Designing a small helical binder against a Fido domain protein

The surface our binder covers is a set of helices and neighbouring loops, where hydrophobic side chains lie among charged ones. It belongs to a Fido domain-containing protein from the Bacteroidota/Chlorobiota group.

Target sequence: MPNAGPVWLDAEIVLELNRQVLRFSDETPGVRGGTRLKAALMRPKAQYLYSGIRSYPHLAAHYAEAITGKHVFRGDNKRTSLAAAAVFLRLNGLDIEATLPPTETSETFDDEAFKHIIALSTGKINAVAFGNWLASLARKQS

We start from this 81-residue minibinder: MKKYLKEIKKIAKEKGLTFDEALIEFIMTKFGLSKEEVERLMKTGRIGIVVIQMLIEDSNDPSDIEGLKKDLKELSKNAKK

Predicted structure:
């Protein structure tokens, strides 16, 4: 049981997630500039405070939607969005496939995650639908 | 400094490896993964999530954001290539 409400991500954590996702890649890490990252990180807090959202998977989905939808990073906003959602859940006591050790079924998960994050980034699904998907994964691990 | 980061640095020094090479060896041993499986993690970008999971696992308090940030910065500092 959480002791003090959600453990929120901040800008430094997400910047480091972007760097780690790209660590072995040719793509350039870092923000595009401006305050886009800070604005994106405020969205899940606003959902919690003003919309009453208490589901960790749905708060995680708001991180993913904000990061990929605002093109916060120069490269790999999609994988950084997934990493941010996964890490937020892990910090708050929920495990999903993306935070588990790699297995032989990891290719299937990677395909499903890719489909969902593309759908989120193009607006085919919203944060609610993405959060429902994350919640289905979290129930399997808890 | 967390136990896993210290061990990775030790491996790098003892085997004459870059930090990233030692990190890869550590991950392979810890999770019983083949080189091909780790290469897939690198290709899909999932390696970053695995690294973060390792740092959280090595922590006495998984909700310690400030400790996690310190470890992530140390990781990035060592990977300067």
């Amino acid at each position: 049981m959480p002791n003090a409400g959600p453990v929120w991500l901040d800008a430094e954590i997400v910047l480091e997630l972007n760097r780690q996702v790209l660590r072995f890649s040719d793509e350039t890490p870092g923000v595009r500039g401006g305050t886009r990252l800070k604005a994106a990180l405020m969205r899940p807090k606003a959902q919690y405070l003003y919309s009453g959202i208490r589901s960790y998977p749905h708060l995680a989905a708001h991180y993913a939607e904000a990061i990929t939808g605002k093109h916060v990073f120069r490269g790999d906003n999609k994988r950084t969005s997934l990493a941010a959602a996964a890490v937020f859940l892990r910090l708050n006591g929920l495990d999903i496939e993306a935070t588990l050790p790699p297995t032989e079924t990891s290719e299937t998960f990677d395909d499903e995650a890719f489909k969902h994050i593309i759908a989120l980034s193009t607006g085919k699904i919203n944060a609610v639908a993405f959060g429902n998907w994350l919640a289905s994964l979290a129930r399997k691990q808890s | 400094m967390k136990k896993y980061l210290k061990e990775i640095k030790k491996i790098a020094k003892e085997k004459g490896l870059t930090f990233d090479e030692a990190l890869i060896e550590f991950i392979m041993t810890k999770f019983g993964l083949s080189k091909e499986e780790v290469e897939r993690l690198m290709k899909t970008g999932r390696i970053g999530i695995v690294v973060i999971q390792m740092l959280i696992e090595d922590s006495n308090d998984p909700s310690d954001i400030e400790g996690l940030k310190k470890d992530l910065k140390e990781l990035s500092k060592n990977a300067k290539k």

Every structure and outcome here is computed, a plausible forecast that no experiment has checked. Each trial edits the best design so far, the incumbent, and is compared with it.

We begin with I24E/F31Q. The binder's Ile24 rests on the target's Phe24, and its Phe31 on the target's Pro101. The variant ranks lower, so the starting design stays. Neither new residue keeps a steady contact, probably because polar side chains make poor partners for these nonpolar rings.

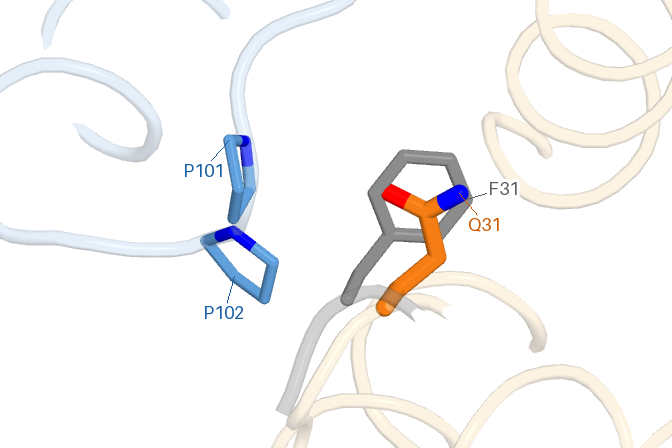
F31Q beside the target's Pro101 and Pro102, with the old side chain gray, the new one orange and target residues blue. Throughout, dashed lines are the polar contacts of just the one model drawn; a bond that most other predictions lack is treated as absent in the text.

Next is G48E/I65K. Gly48 grazes the target's Gln20, while Ile65 lies against the target's Ile13 and Leu91. This design is predicted to bind far worse, and we drop it. It has no reliable placement on the target, so we have no contacts to read. Either new charge, or the bulk added at the glycine, could be responsible.

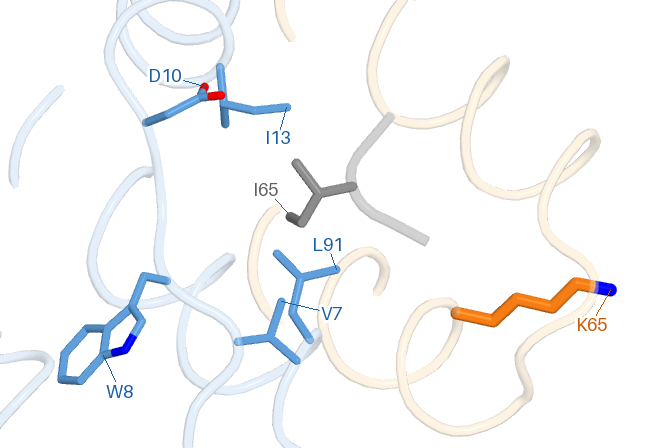
I65K, overlaid on the earlier pose, with the target's Val7, Trp8, Asp10, Ile13 and Leu91.

In L33Q/E37S, Leu33 starts against the target's Pro102, and Glu37 has no steady partner. The ranking is essentially unchanged, and the incumbent stays. Gln33 lies on the target's Pro101 and hydrogen bonds to the Pro102 backbone, perhaps an even trade, while Ser37 remains unengaged.

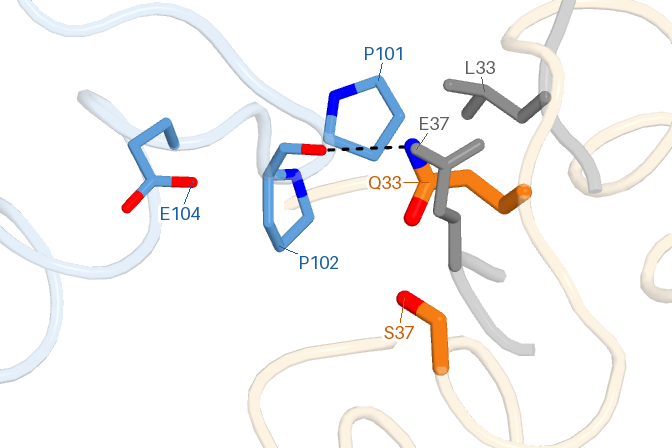
L33Q/E37S near the target's Pro101, Pro102 and Glu104.

Now take F19W/S76Y. Phe19 only brushes the target's Arg23, whereas Ser76 hydrogen bonds to the target's Glu16 and Gln20. The pair is expected to hurt, and is set aside. Trp19 is just as peripheral, and Tyr76 leans on the target's Arg19 without the serine's bonds. The binder's Leu75 also loses its backbone bond to the target's Arg23. Those missing hydrogen bonds are a likely cost.

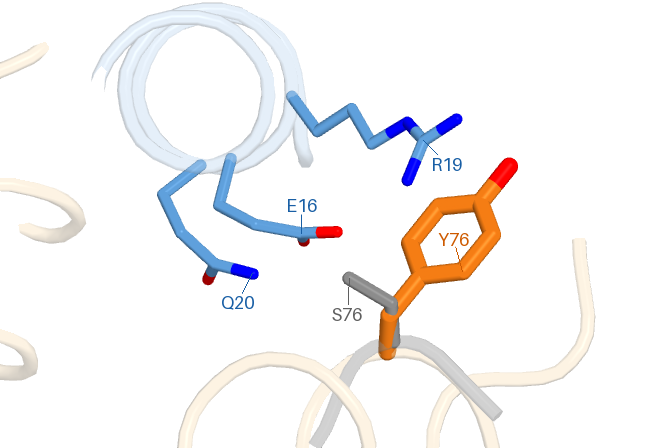
S76Y with the target's Glu16, Arg19 and Gln20.

F19E/L72N changes that same phenylalanine, along with a leucine that rests on the target's Glu16. The result ranks far lower and is discarded. No dependable complex emerges. Both edits remove hydrophobic side chains, which might weaken the binder's own core as well as the interface.

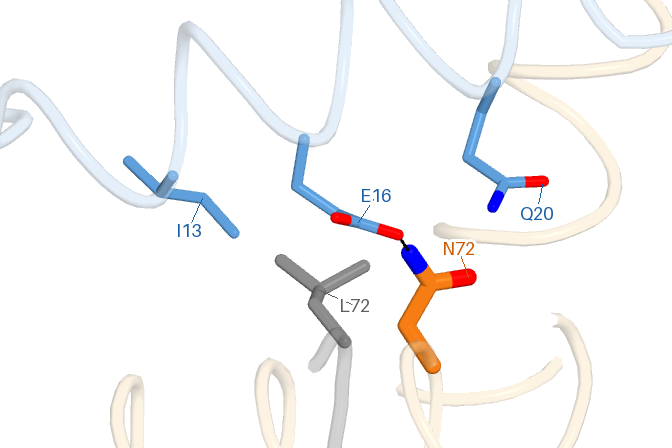
L72N with the target's Ile13, Glu16 and Gln20.

With L41Y/I65K, we replace Leu41, which sits on the target's Pro102, and again Ile65, on the target's Ile13 and Leu91. This combination is expected to enhance affinity, and becomes the incumbent. Tyr41 makes only light contact with the proline. Lys65 keeps the isoleucine's partners, reaches the target's Val7, hydrogen bonds to its Trp8 backbone and forms a salt bridge with its Asp10. Lysine seems suited here, with a greasy stem and a charged tip, though we cannot divide the credit between the edits. Its acceptance also points to G48E as the likelier problem earlier.

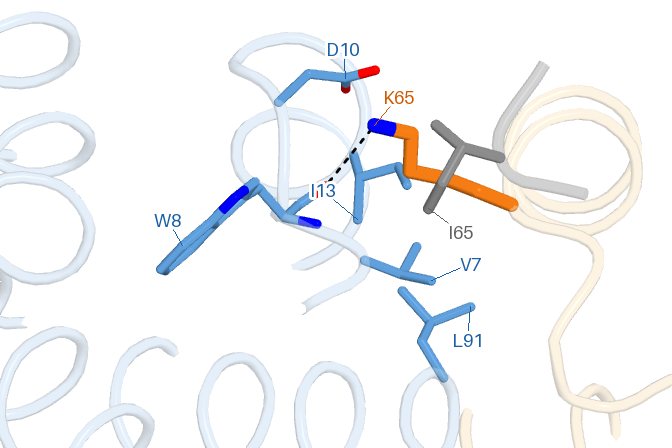
I65K among the target's Val7, Trp8, Asp10, Ile13 and Leu91.

We turn to T44E/R46Y. Thr44 makes a backbone hydrogen bond with the target's Arg79, and Arg46 forms a salt bridge with the target's Asp110. Predicted binding is much worse, so the incumbent holds. The variant's position on the target is uncertain. Trading a positive charge away and adding a negative one near that aspartate may be unfavorable.

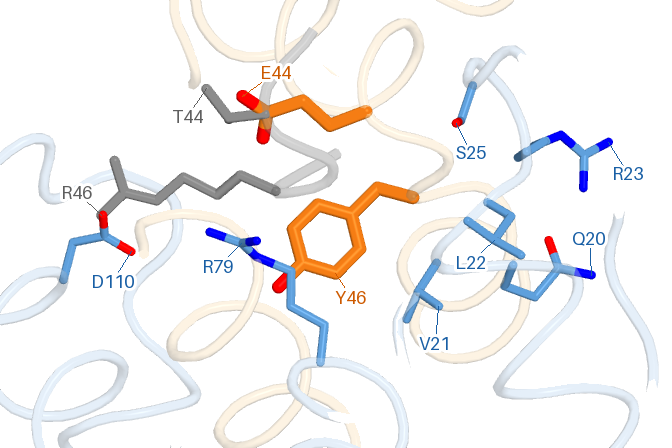
T44E/R46Y, overlaid on the earlier pose, with target residues including Arg79 and Asp110.

L23F/I24D alters neighbours that lie on the target's Arg23 and Phe24, respectively. These edits are expected to reduce affinity sharply, and are not kept. There is no trustworthy pose to inspect. An acid has now replaced Ile24 in two lower-ranked designs, which suggests a preference for a hydrophobe, although the bulkier phenylalanine could also be at fault.

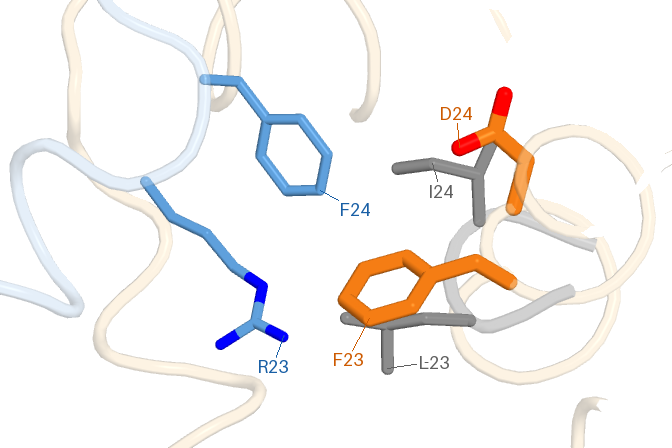
L23F/I24D, overlaid on the earlier pose, with the target's Arg23 and Phe24.

Consider Q53K/I56L. In the incumbent, Gln53 lies on the target's Leu100 and hydrogen bonds to its backbone. Ile56 touches the target's Val87 and Arg90, with a backbone bond to the latter. The variant ranks higher, and we carry both edits forward. Lys53 now lies against the target's Glu97, Leu56 keeps the Arg90 contacts, and the binder's Gly45 gains a backbone bond to the target's Arg79. A positive charge near the glutamate may help, as may a small adjustment in how the helix sits.

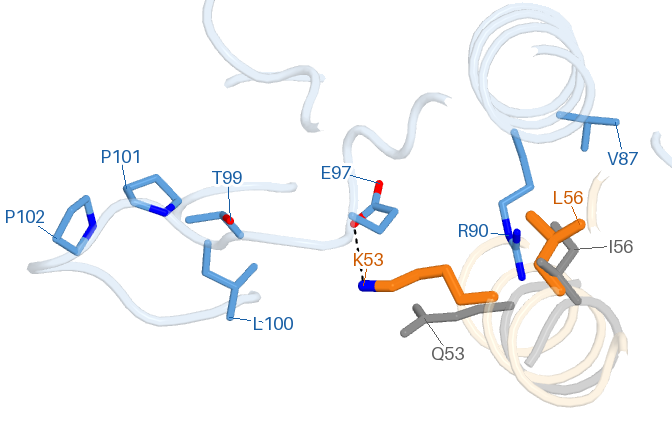
Q53K/I56L with target residues including Val87, Arg90, Glu97 and Leu100.

K69R/K73A changes two lysines. Lys69 forms salt bridges with the target's Asp10 and Glu12 and lies on its Ile13, while Lys73 pairs with that same Glu12 and touches Glu16. The model predicts worse binding, so the lysines stay. Arg69 preserves the salt bridges but leaves Ile13, and Ala73 only skims Glu16. Taking a positive charge from this acidic patch is a plausible cause.

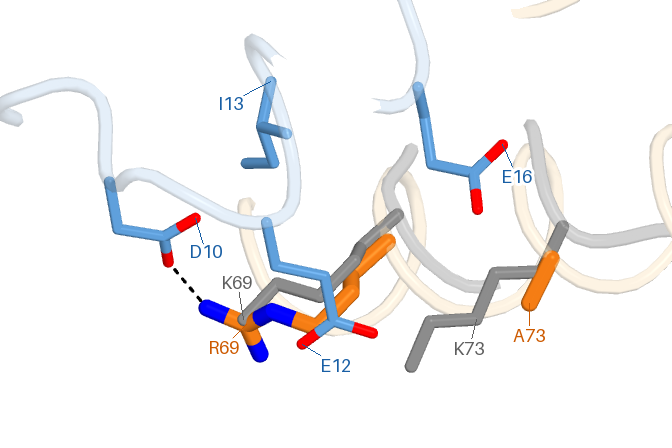
K69R/K73A facing the target's Asp10, Glu12, Ile13 and Glu16.

For R40H/G48S, both original residues make only glancing contact: Arg40 with the target's Glu107, and Gly48 with its Gln20 and Val21. The design ranks far below the incumbent and is dropped. It finds no convincing placement. Both replacements of Gly48 have now accompanied large losses, so there may be no room for a side chain, though neither was tested alone.

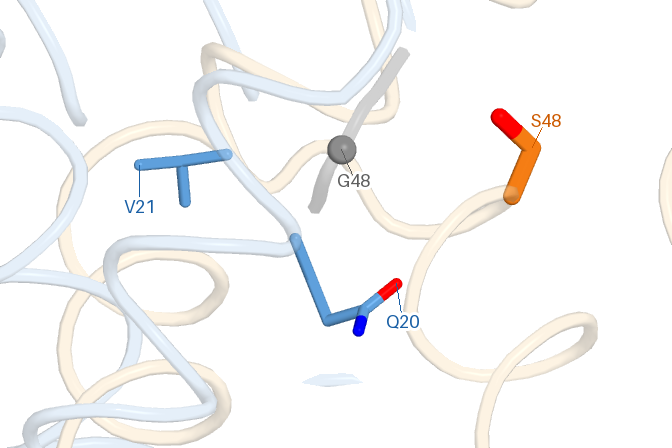
G48S, overlaid on the earlier pose, with the target's Gln20 and Val21.

Then comes L23M/N78D. Leu23 rests on the target's Arg23 and Phe24, and Asn78 just reaches that arginine. The edits are expected to hurt badly, and we keep neither. The modelled complex is unreliable, and the old contacts do not explain so large a loss from such modest changes.

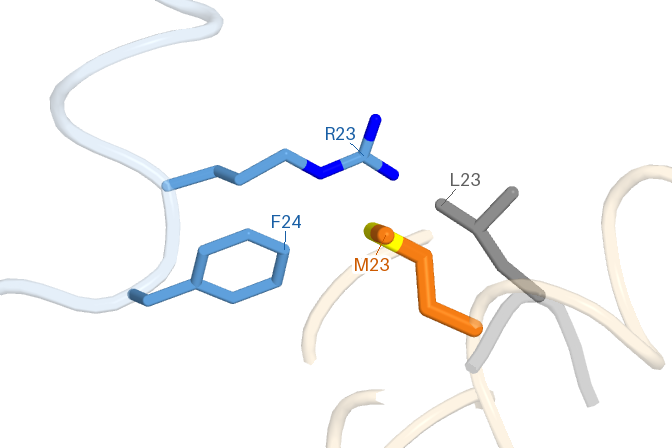
L23M beside the target's Arg23 and Phe24.

I47M/I49L exchanges one hydrophobe for another at each site. Ile47 lies on the target's Phe24, and Ile49 now only grazes the target's Val21, Arg79 and Ala83. This design is predicted to bind better and takes over as the incumbent. Met47 stays on the phenylalanine. Leu49 settles against those residues the isoleucine grazed, plus the target's Leu100 and Pro101, and the binder's Val50 also meets Pro101. Leucine branches farther from the backbone, which may fill this hollow better, although the methionine could contribute too.

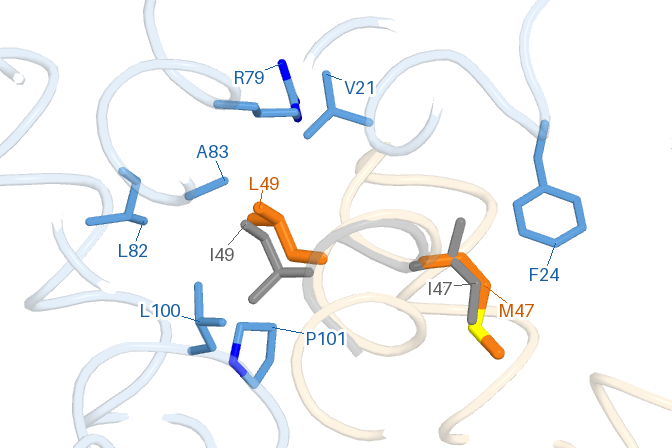
I47M/I49L with target residues including Val21, Phe24, Arg79, Ala83, Leu100 and Pro101.

In D20I/K81R, Asp20 starts with a salt bridge to the target's Arg23 and contact with its Phe24, while Lys81 has no steady partner. Affinity is expected to fall, so the incumbent remains. Ile20 hardly reaches either residue, the binder's Leu23 leaves the target's Arg23, and Arg81 stays unengaged. The lost salt bridge is the likeliest explanation.

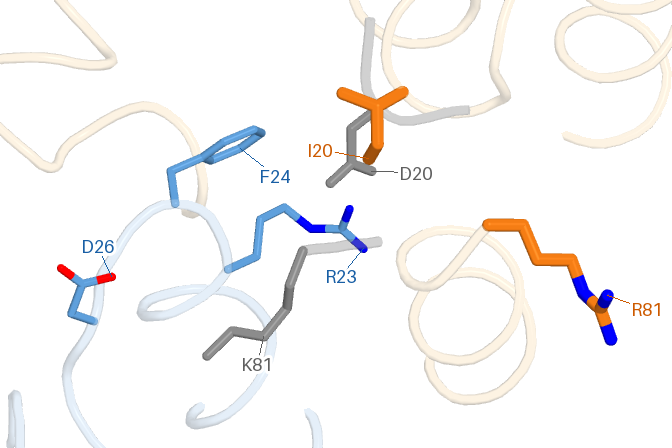
D20I/K81R with the target's Arg23, Phe24 and Asp26.

Now we try R46N/S63N. Arg46 currently pairs with the target's Asp111 and lies on its Phe114, and Ser63 brushes the target's Val7 and Leu91. The variant ranks about level with the incumbent, which we retain. Asn46 hydrogen bonds to the target's Arg79 and touches its Phe109, while Asn63 stays marginal. New contacts seem to offset lost ones, so the earlier T44E/R46Y result probably reflects more than the missing arginine.

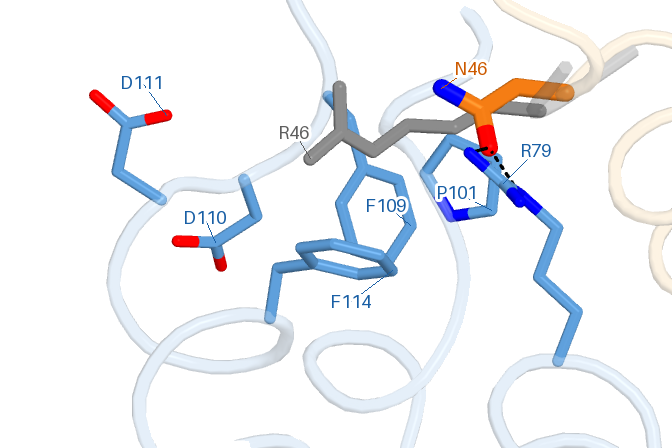
R46N with target residues including Arg79, Phe109, Asp111 and Phe114.

D64Y/K81Y replaces Asp64, which skims the target's Leu91, and Lys81, which has no lasting contact. The variant ranks much lower and is discarded. No reliable pose is found, and the sparse original contacts do not tell us why.

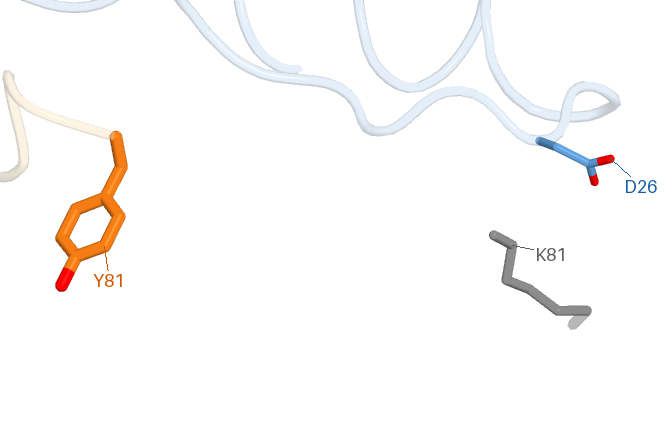
K81Y, overlaid on the earlier pose, near the target's Asp26.

The best design overall therefore carries L41Y/I47M/I49L/Q53K/I56L/I65K. It ranks far higher than the start, and its interface is predicted with confidence.

Final sequence: MKKYLKEIKKIAKEKGLTFDEALIEFIMTKFGLSKEEVERYMKTGRMGLVVIKMLLEDSNDPSDKEGLKKDLKELSKNAKK

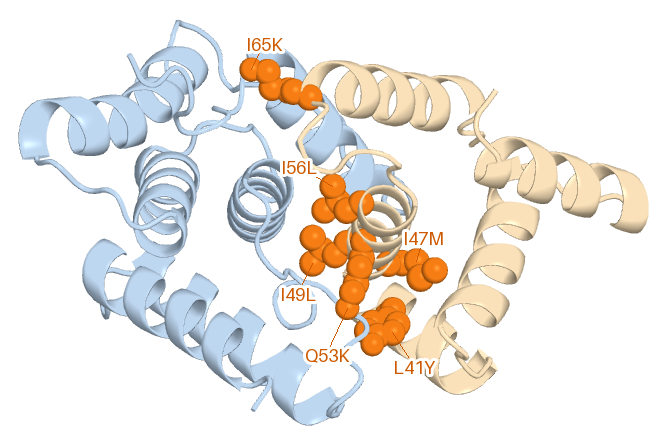
The final complex, with the target pale blue, the binder pale orange and side chains that differ from the start as orange spheres.

So what does this target want? The predictions favor a hydrophobic centre, with the binder's Leu49 among the target's Val21, Ala83, Leu100 and Pro101, and its Leu56 against the target's Val87 and Arg90. The binder's Ile24, Met42 and Met47 cover the target's Phe24, and its Phe31 and Tyr41 meet the target's proline loop. Leucines at binder positions 23 and 72 also look worth keeping.

Around that centre, they favor matched polar groups: lysines at binder positions 65, 69 and 73 facing the target's Asp10 and Glu12, lysine at 53 bonding to the backbone of the target loop around Leu100, aspartate at 20 for the target's Arg23, and serine at 76 for its Glu16 and Gln20. Binder positions 33 and 46 appear to tolerate some polar alternatives.

Since every edit was tested in a pair, the warnings are inferences. The predictions argue against adding a side chain at binder position 48, putting an acid at 24, giving up the charges at 20 and 73, or replacing the small hydrogen-bonding residue at 76 with a large ring.